# A minibinder against a sigma factor-like helix-turn-helix protein

The starting design was a helical minibinder of 87 residues that laid its fourth helix across the target, a sigma factor-like helix-turn-helix DNA-binding protein from Streptomycetaceae (possibly a single domain of it). All structures and binding outcomes described here were predicted by computer, and none was measured.

Target sequence: MSEEEVRPEVEAVRDALRALDEIPDRVARAKALGDVLAEWPDHHSALREKRQEIVKEMRAEQMTYREIGEVLGIHFTRVRQIEGGQRGAKNRPTKKASE

Starting design: SMSLEELKRELVRLNMELAEKVPFLSKAFKRAAEFVEESPLTKKQVRRHIRQLKKGNLSPAQLVKAAIDIFVDAAGAKELEAARRRQ

Predicted starting complex, target first:
Amino acid sequence: MSEEEVRPEVEAVRDALRALDEIPDRVARAKALGDVLAEWPDHHSALREKRQEIVKEMRAEQMTYREIGEVLGIHFTRVRQIEGGQRGAKNRPTKKASE
Amino acid sequence: SMSLEELKRELVRLNMELAEKVPFLSKAFKRAAEFVEESPLTKKQVRRHIRQLKKGNLSPAQLVKAAIDIFVDAAGAKELEAARRRQ
């Protein structure tokens, strides 16, 4: 029963990022945006780790990948990738395979 | 020393204080306070969020991050609770 609904917490994340555009001073706004962009890889890694830990906990409670996918609203193959620390479709984020 | 409920009340208070002090994130911190009350966060998570918000002199980017960290932990805690109820 996977669904594409937007969770309240995700909507709140989107709203908080949009709020950066409301900073009145354009220099402060540009700096805030730049700081978020510079920190983005660390945030991305932290979010991946949090999601992975939750999946591992659910697996330890004997949930199947499909059950976890239903709870999290994602496809079960994504659940397997998340548990393994993969970044989607088995791809790693290095050079595009042809460099 | 503090119970989970006392820690949650302190975290709610800190978010509401920031909602007043930082107008462009007022909505975000109000939502964070609601998520803290509604979500089965652990003591460890709540203490970490309190410590983050008490650092002082947080930049706009750090304030956005602090709110987002609460949203993310709240979502994860709710998902784990939902999984446990199914069992």
């Amino acid at each position: 029963m996977s669904e594409e609904e937007v969770r309240p917490e995700v909507e709140a994340v989107r709203d908080a990022l949009r709020a950066l555009d409301e900073i009145p001073d354009r220099v402060a706004r540009a700096k805030a945006l730049g700081d978020v962009l510079a920190e983005w890889p660390d945030h991305h890694s932290a979010l991946r780790e949090k999601r992975q830990e939750i999946v591992k906990e659910m697996r330890a409670e004997q949930m199947t990948y499909r059950e976890i996918g239903e709870v999290l609203g994602i496809h079960f193959t994504r659940v397997r990738q998340i548990e393994g620390g993969q970044r989607g479709a088995k791809n790693r984020p290095t050079k595009k395979a042809s460099e | 020393s503090m119970s989970l409920e006392e820690l949650k009340r302190e975290l709610v208070r800190l978010n509401m204080e920031l909602a007043e002090k930082v107008p462009f994130l007022s909505k975000a911190f109000k939502r964070a306070a609601e998520f803290v009350e509604e979500s089965p966060l652990t003591k460890k998570q709540v203490r970490r969020h309190i410590r983050q918000l008490k650092k002082g002199n947080l930049s706009p980017a750090q304030l956005v991050k602090a709110a987002i960290d609460i949203f993310v932990d709240a979502a994860g805690a709710k998902e784990l609770e939902a999984a446990r109820r199914r069992q």

Along the binder's fourth helix, Val64, Ile68 and Phe71 covered a nonpolar stripe formed by target Ala12, Val13, Ala16, Leu17 and Leu20. Binder Asp73, Lys78, Glu79 and Arg84 made salt bridges with target Lys50, Glu9, Arg7 and Glu61, respectively. From the binder's second helix, Phe35 rested against target Pro8, Glu9 and Ala12, while Phe24, in a binder loop, met target Ala19, Leu20 and Ile23.

Every substitution was made in the binder. Each variant was built on and compared with the reference, meaning the best design up to that point, which at first was the starting design.

## The aromatic residues around target Ala12

The Phe71Arg variant was predicted to bind the target far less avidly than the reference. Binder Phe71 had lain against target Glu9, Ala12 and Val13, whereas the arginine variant could not be placed reliably on the target. Although arginine might in principle pair with the glutamate, it probably made a poor cover for the alanine and valine, where burying a charge would be costly.

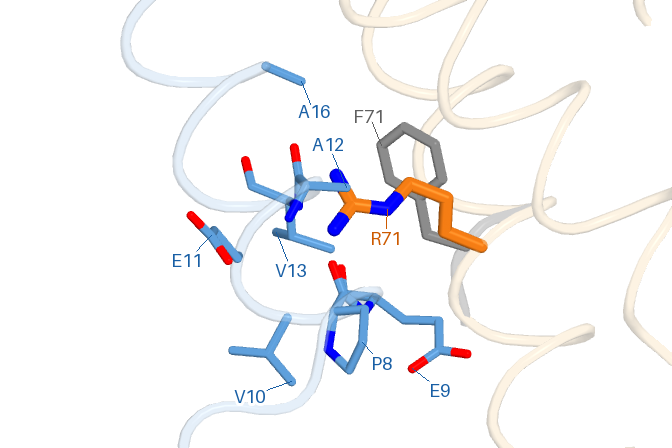
Phe71Arg laid onto the earlier design's pose, with the old side chain in gray, the new one in orange and target residues, including Glu9, Ala12 and Val13, in blue. These views use one predicted model apiece and draw its polar contacts as dashes; some don't hold up in repeat predictions, and the text doesn't count them.

With Phe35Trp + Val72Ile swapped in, the design ended up a much weaker binder in the prediction. In the reference, binder Phe35 had touched target Pro8, Glu9 and Ala12, and binder Val72 had touched target Leu47 and Lys50. No dependable binding arrangement emerged for the variant. Both substitutions added hydrophobic bulk, so crowding was plausible, but it could not be assigned to either site.

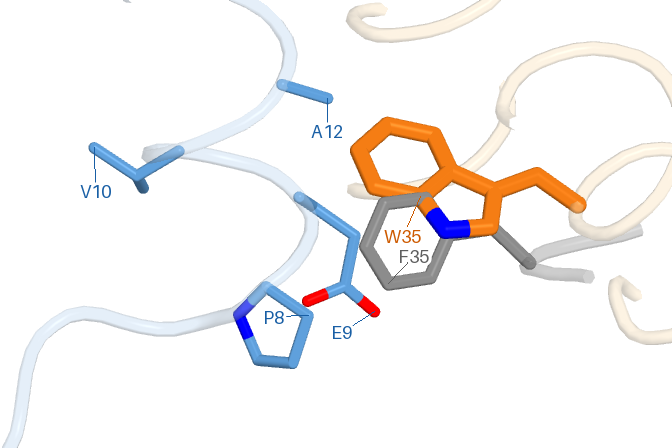
Phe35Trp beside target Pro8, Glu9 and Ala12.

In the presence of Phe35Arg + Glu79Ala, modelled binding appeared greatly diminished. The pair removed both the ring near target Pro8 and the binder glutamate that had bridged to target Arg7 and leaned on Leu72. The variant's position on the target was too uncertain for new contacts to be read, and the two effects could not be separated.

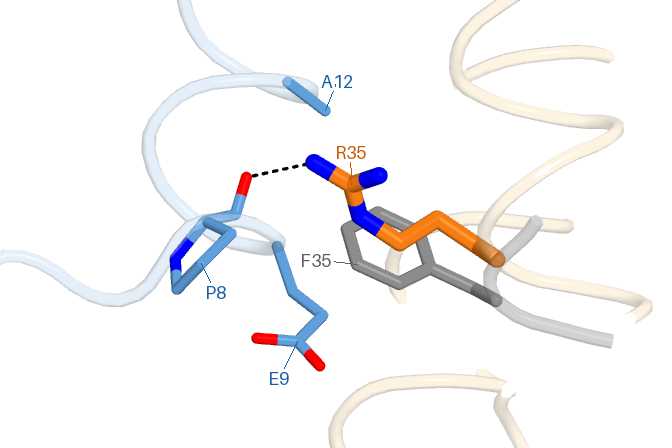
Phe35Arg with target Pro8, Glu9 and Ala12.

Predicted affinity following Phe35His alone turned out far lower. Again there was no trustworthy complex to inspect, but this time only one position had changed. Histidine keeps a flat ring while being smaller and more polar, which suggested that the surface around target Pro8 and Ala12 favored the hydrophobic face of phenylalanine. The starting design remained the reference.

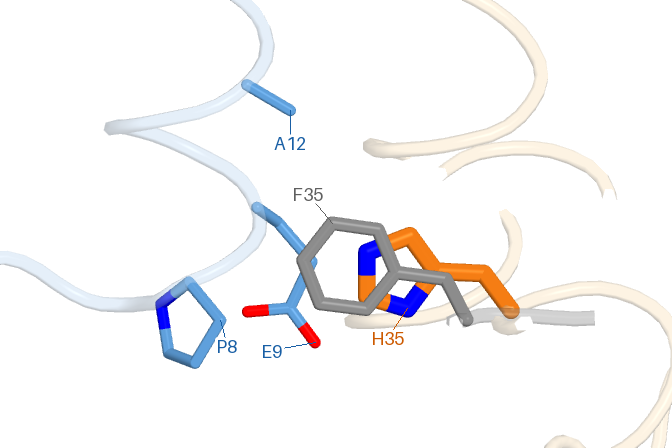
Phe35His facing target Pro8, Glu9 and Ala12.

## Along the fourth helix and in a loop near target Glu9

The Ala67Leu + Glu79Ala variant was expected to bind more avidly, and it became the reference. Binder position 67 made no lasting contact with the target as either alanine or leucine. At binder position 79, alanine gave up the salt bridge to target Arg7 and the contact with Leu72, and only grazed target Met58 and Val71. Nearby, binder Ala75 gained a contact with target Val6.

Leucine may have supported the binder's own fold, or removing a charge from largely nonpolar surroundings may have helped. Neither substitution was tested alone, but the pair showed that a design could lose a salt bridge and still improve.

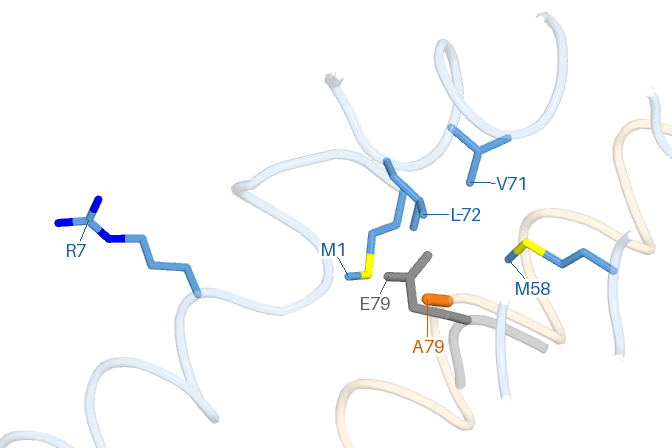
Glu79Ala among target Arg7, Met58, Val71 and Leu72.

Swapping in Ser39Thr left a design predicted to bind much like the reference, so it was not kept. The serine, in a binder loop, had made no persistent target contact, and threonine merely brushed target Glu9. An extra methyl group at the rim seemed to matter little, even though a salt bridge appeared elsewhere between binder Arg85 and target Glu5.

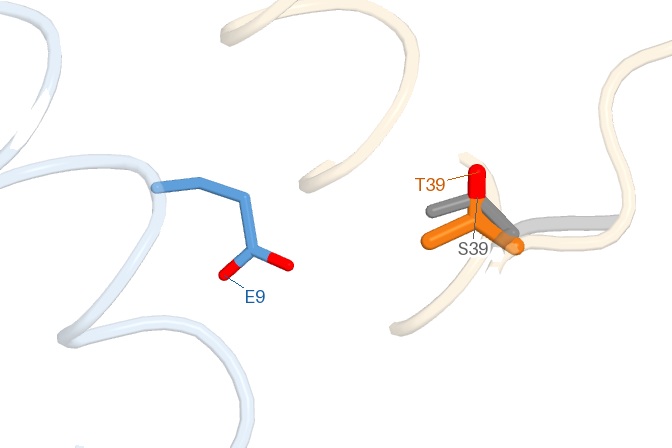
Ser39Thr near target Glu9.

With Lys65Phe present, computed binding appeared enhanced. In the reference, binder Lys65 had only just reached target His43, whereas phenylalanine settled against target Val36, Glu39, Trp40 and His43. Binder Ala61 also picked up target Val36. A rigid ring probably suited this partly aromatic, partly aliphatic patch better than a flexible charged chain did. The variant became the reference, carrying Lys65Phe + Ala67Leu + Glu79Ala.

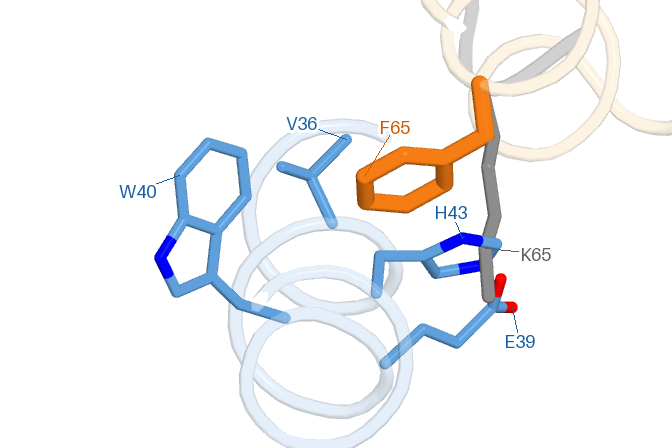
Lys65Phe with target Val36, Glu39, Trp40 and His43.

Affinity following Asp73Pro + Gln87Met was computed to be much lower. Binder position 73 lost its salt bridge to target Lys50, and the proline made no stable target contact in its place. At the binder's terminus, methionine lay against target Glu61 and Met63, which glutamine had only skimmed in the reference. Contacts shifted elsewhere too: binder Phe35 lost target Ala12 and binder Leu80 lost target Glu57, while binder Arg31, Val64 and Arg86 gained target Ala12, Leu17 and Glu70, respectively. Proline cannot donate a backbone hydrogen bond, so distortion of the fourth helix was a likely explanation, though it was not isolated.

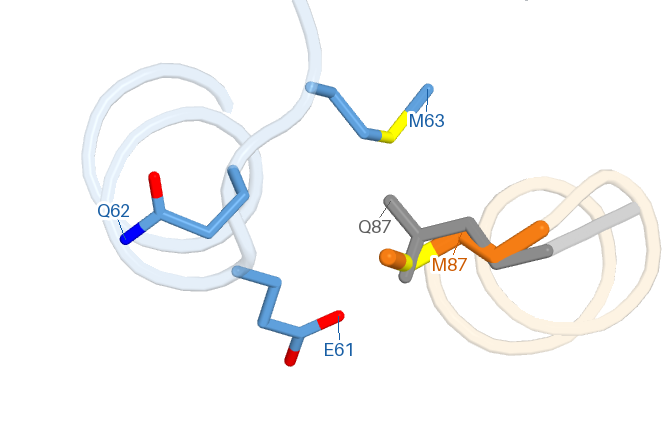
Gln87Met beside target Glu61, Gln62 and Met63.

## The nonpolar stripe and the acidic edge

The Phe71Gln variant was predicted to bind less avidly than the reference. Glutamine kept the ring's contacts with target Ala12 and Val13 and added a hydrogen bond to the backbone of Val13, while binder Val64 gained target Leu17. Taken with the arginine result, this suggested that the site favored a broad nonpolar surface, for which a hydrogen bond was insufficient compensation.

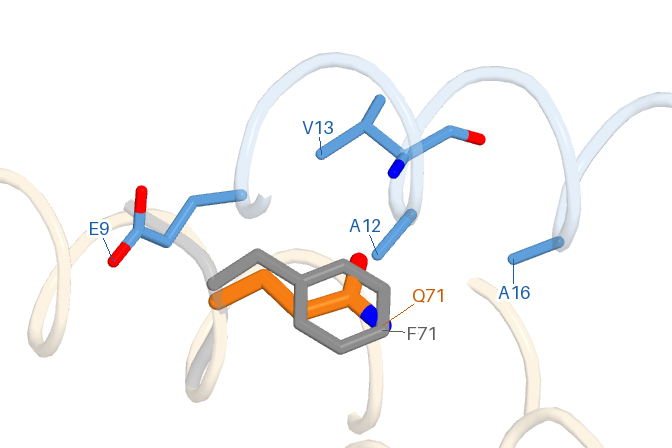
Phe71Gln against target Glu9, Ala12, Val13 and Ala16.

With Arg84Asn swapped in, the modelled design ended up binding about as well as the reference. Binder Arg84 had formed salt bridges with target Glu57 and Glu61, and asparagine replaced these with a hydrogen bond to Glu61. Charge pairs at an interface edge compete with water, which may explain why the exchange made so little difference. Arginine was retained.

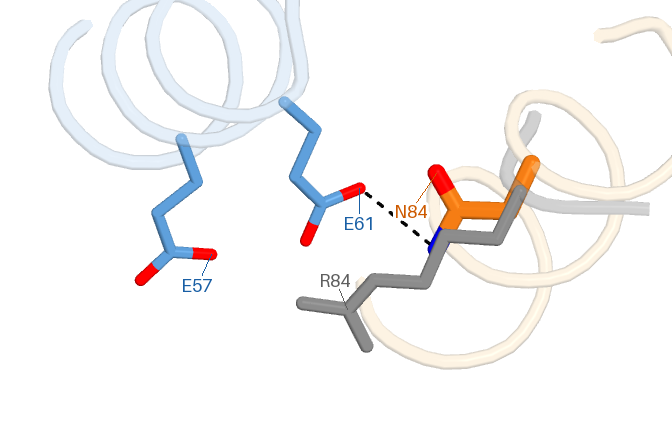
Arg84Asn with target Glu57 and Glu61.

In the presence of Arg31Val + Ile68Val, predicted binding appeared essentially unaffected. Binder position 31 traded a glancing contact with target Pro8 for one with Ala12. At binder position 68, the shorter valine held on to target Val13 but no longer reached Leu17. New contacts from binder Phe24, Pro60 and Ala83 to target Glu22, Ala32 and Met58, respectively, may have offset that loss. Neither substitution was carried forward.

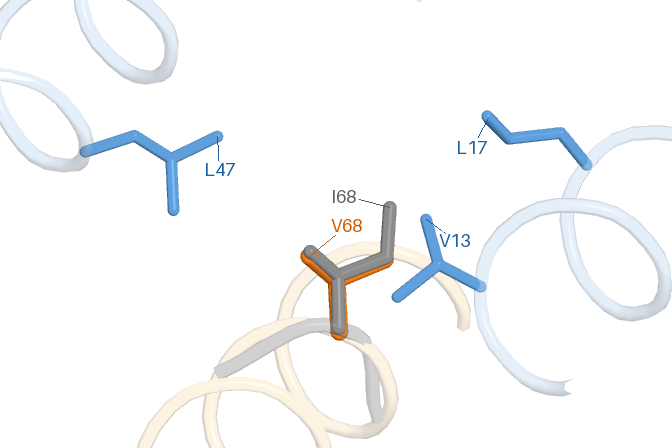
Ile68Val near target Val13, Leu17 and Leu47.

## Around target Val6 and Pro8

Computed affinity following Ala79Ser turned out about unchanged, and alanine stayed. Binder Ala79 had lightly touched target Met58, and serine made similarly faint contact with target Val6, Met58 and Val71. Both side chains were probably too short to engage these nonpolar neighbors.

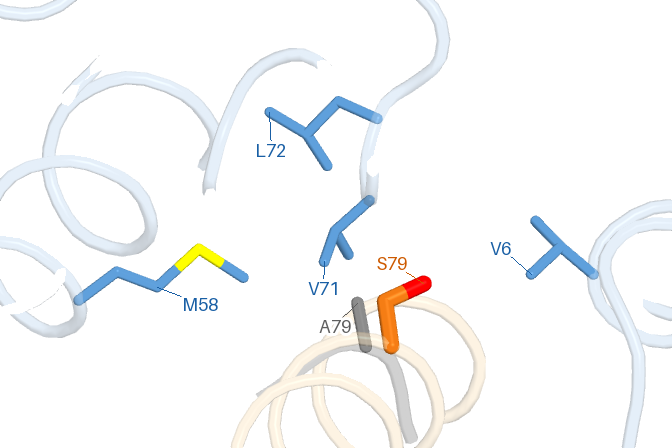
Ala79Ser among target Val6, Met58, Val71 and Leu72.

The Phe35Trp variant, now without a partner substitution, was expected to bind less avidly than the reference. Tryptophan met target Pro8, Glu9 and Ala12 just as phenylalanine had, and binder Pro60 and Val64 gained target Ala32 and Leu17, respectively. The contacts therefore did not explain the decline. Together with the histidine result, it suggested that both the size and the polarity of this ring mattered.

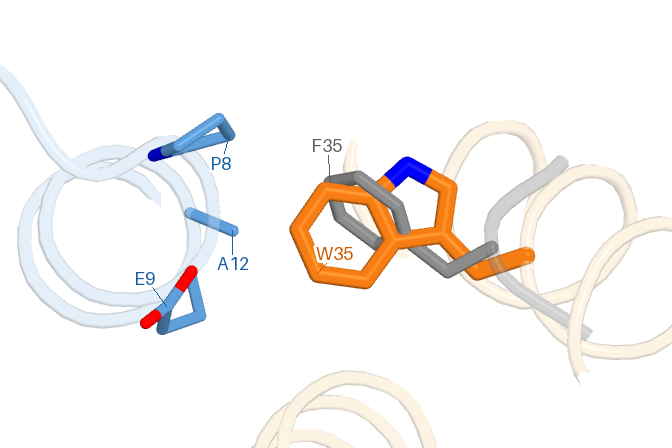
Phe35Trp facing target Pro8, Glu9 and Ala12.

Swapping in Ala79Ile produced a stronger predicted binder, which became the reference. Where alanine had scarcely reached target Met58, isoleucine nestled against target Val6 and Leu72. Binder Lys78 also gained a hydrogen bond to the backbone of target Glu5, and binder Arg86 came to rest on target Val71. The original glutamate had reached this region but carried a charge, while alanine and serine fell short. Isoleucine probably combined sufficient reach with suitably nonpolar chemistry.

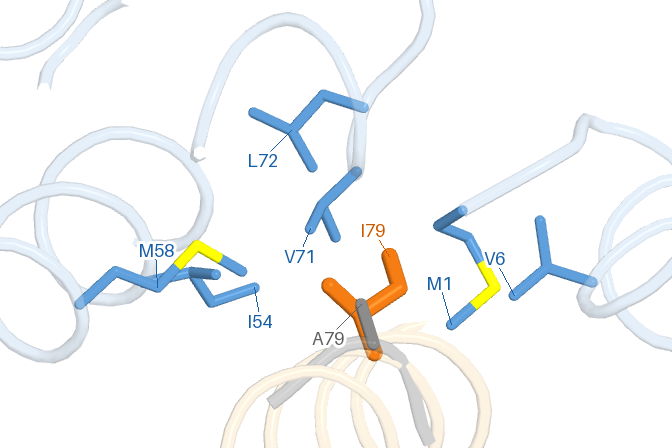
Ala79Ile with target Val6, Ile54, Met58, Val71 and Leu72.

## The second helix and positions on the fourth

With Ala28Leu + Ile68Arg present, modelled binding appeared diminished. Binder Ala28 had grazed target Ala16, and leucine made fuller contact with target Asp15 and Ala16. Arginine at binder position 68 kept target Val13 but exchanged Leu17 for Leu47 and His43, forming a hydrogen bond to the histidine. Binder Val64 and Lys78 gained target Leu17 and Val6, respectively, while binder Asp69 lost a salt bridge to target Lys50. A charge placed in the nonpolar stripe was a plausible cause, although the paired design left this unproven.

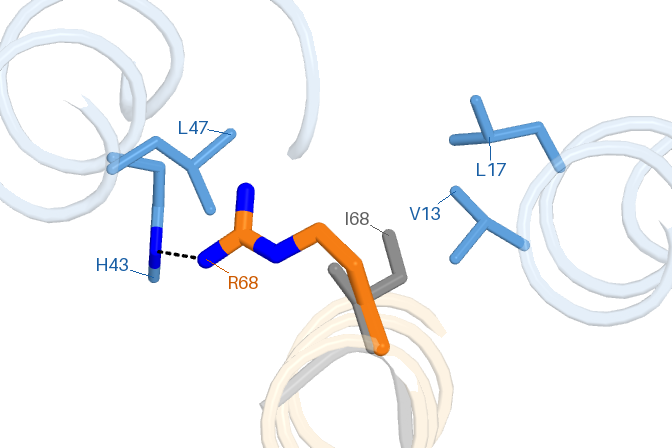
Ile68Arg among target Val13, Leu17, His43 and Leu47.

Predicted affinity following Arg31Leu came out much the same, and the reference stood. Binder Arg31 had brushed target Pro8 and Ala12, and leucine brushed only Ala12. A salt bridge from binder Arg85 to target Glu5 appeared again without evident benefit. As with valine earlier, this position seemed too peripheral for a hydrophobic side chain to bury much surface.

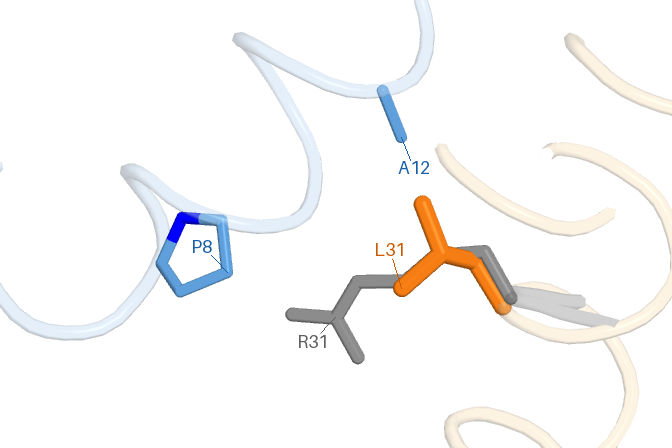
Arg31Leu near target Pro8 and Ala12.

The Ala28Ile + Arg84Lys variant was expected to bind about as the reference did, and it was not adopted. Binder Ile28 extended alanine's slight contact to cover target Asp15 and Ala16. Binder Lys84 stayed against target Glu61 but lacked arginine's salt bridge. Because a larger residue at binder position 28 was tolerated here, Ile68Arg looked the likelier source of the decline seen with Ala28Leu + Ile68Arg.

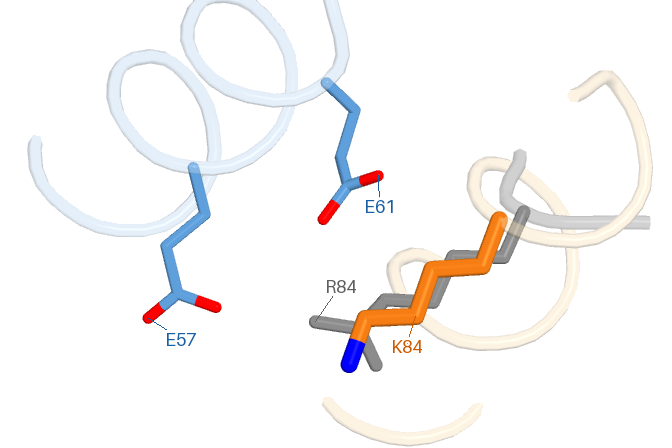
Arg84Lys beside target Glu57 and Glu61.

## The whole interface

The best design overall carried Lys65Phe + Ala67Leu + Glu79Ile relative to the start. It was predicted to bind far better than the starting design, and its interface was modelled with confidence.

Final design: SMSLEELKRELVRLNMELAEKVPFLSKAFKRAAEFVEESPLTKKQVRRHIRQLKKGNLSPAQLVFALIDIFVDAAGAKILEAARRRQ

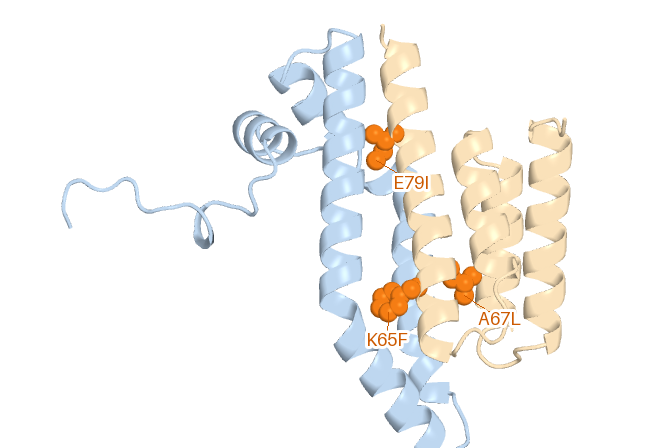
The whole final complex, with the target in pale blue, the binder in pale orange and the side chains that differ from the start as orange spheres.

The predictions favored a binder whose fourth helix presented nonpolar side chains to the target: phenylalanine at position 65 for the patch around target Trp40, phenylalanine at 71 for target Ala12 and Val13, and isoleucine at 79 for target Val6 and Leu72. Binder position 68 appeared to suit an aliphatic residue, either isoleucine or valine. On the binder's second helix, position 35 preferred phenylalanine to both histidine and tryptophan. Binder Leu67 was carried along with its own contribution unknown, and binder Phe24, Val64 and Leu80 supplied nonpolar contacts that were never tested by substitution.

Binder positions 31, 39 and 84 tolerated the changes tried but offered no predicted gain, and an added salt bridge or hydrogen bond was a poor guide to improvement. The predictions argued against polar or charged replacements for binder Phe35 and Phe71 and, less certainly, against a charge at position 68 or a proline within the fourth helix.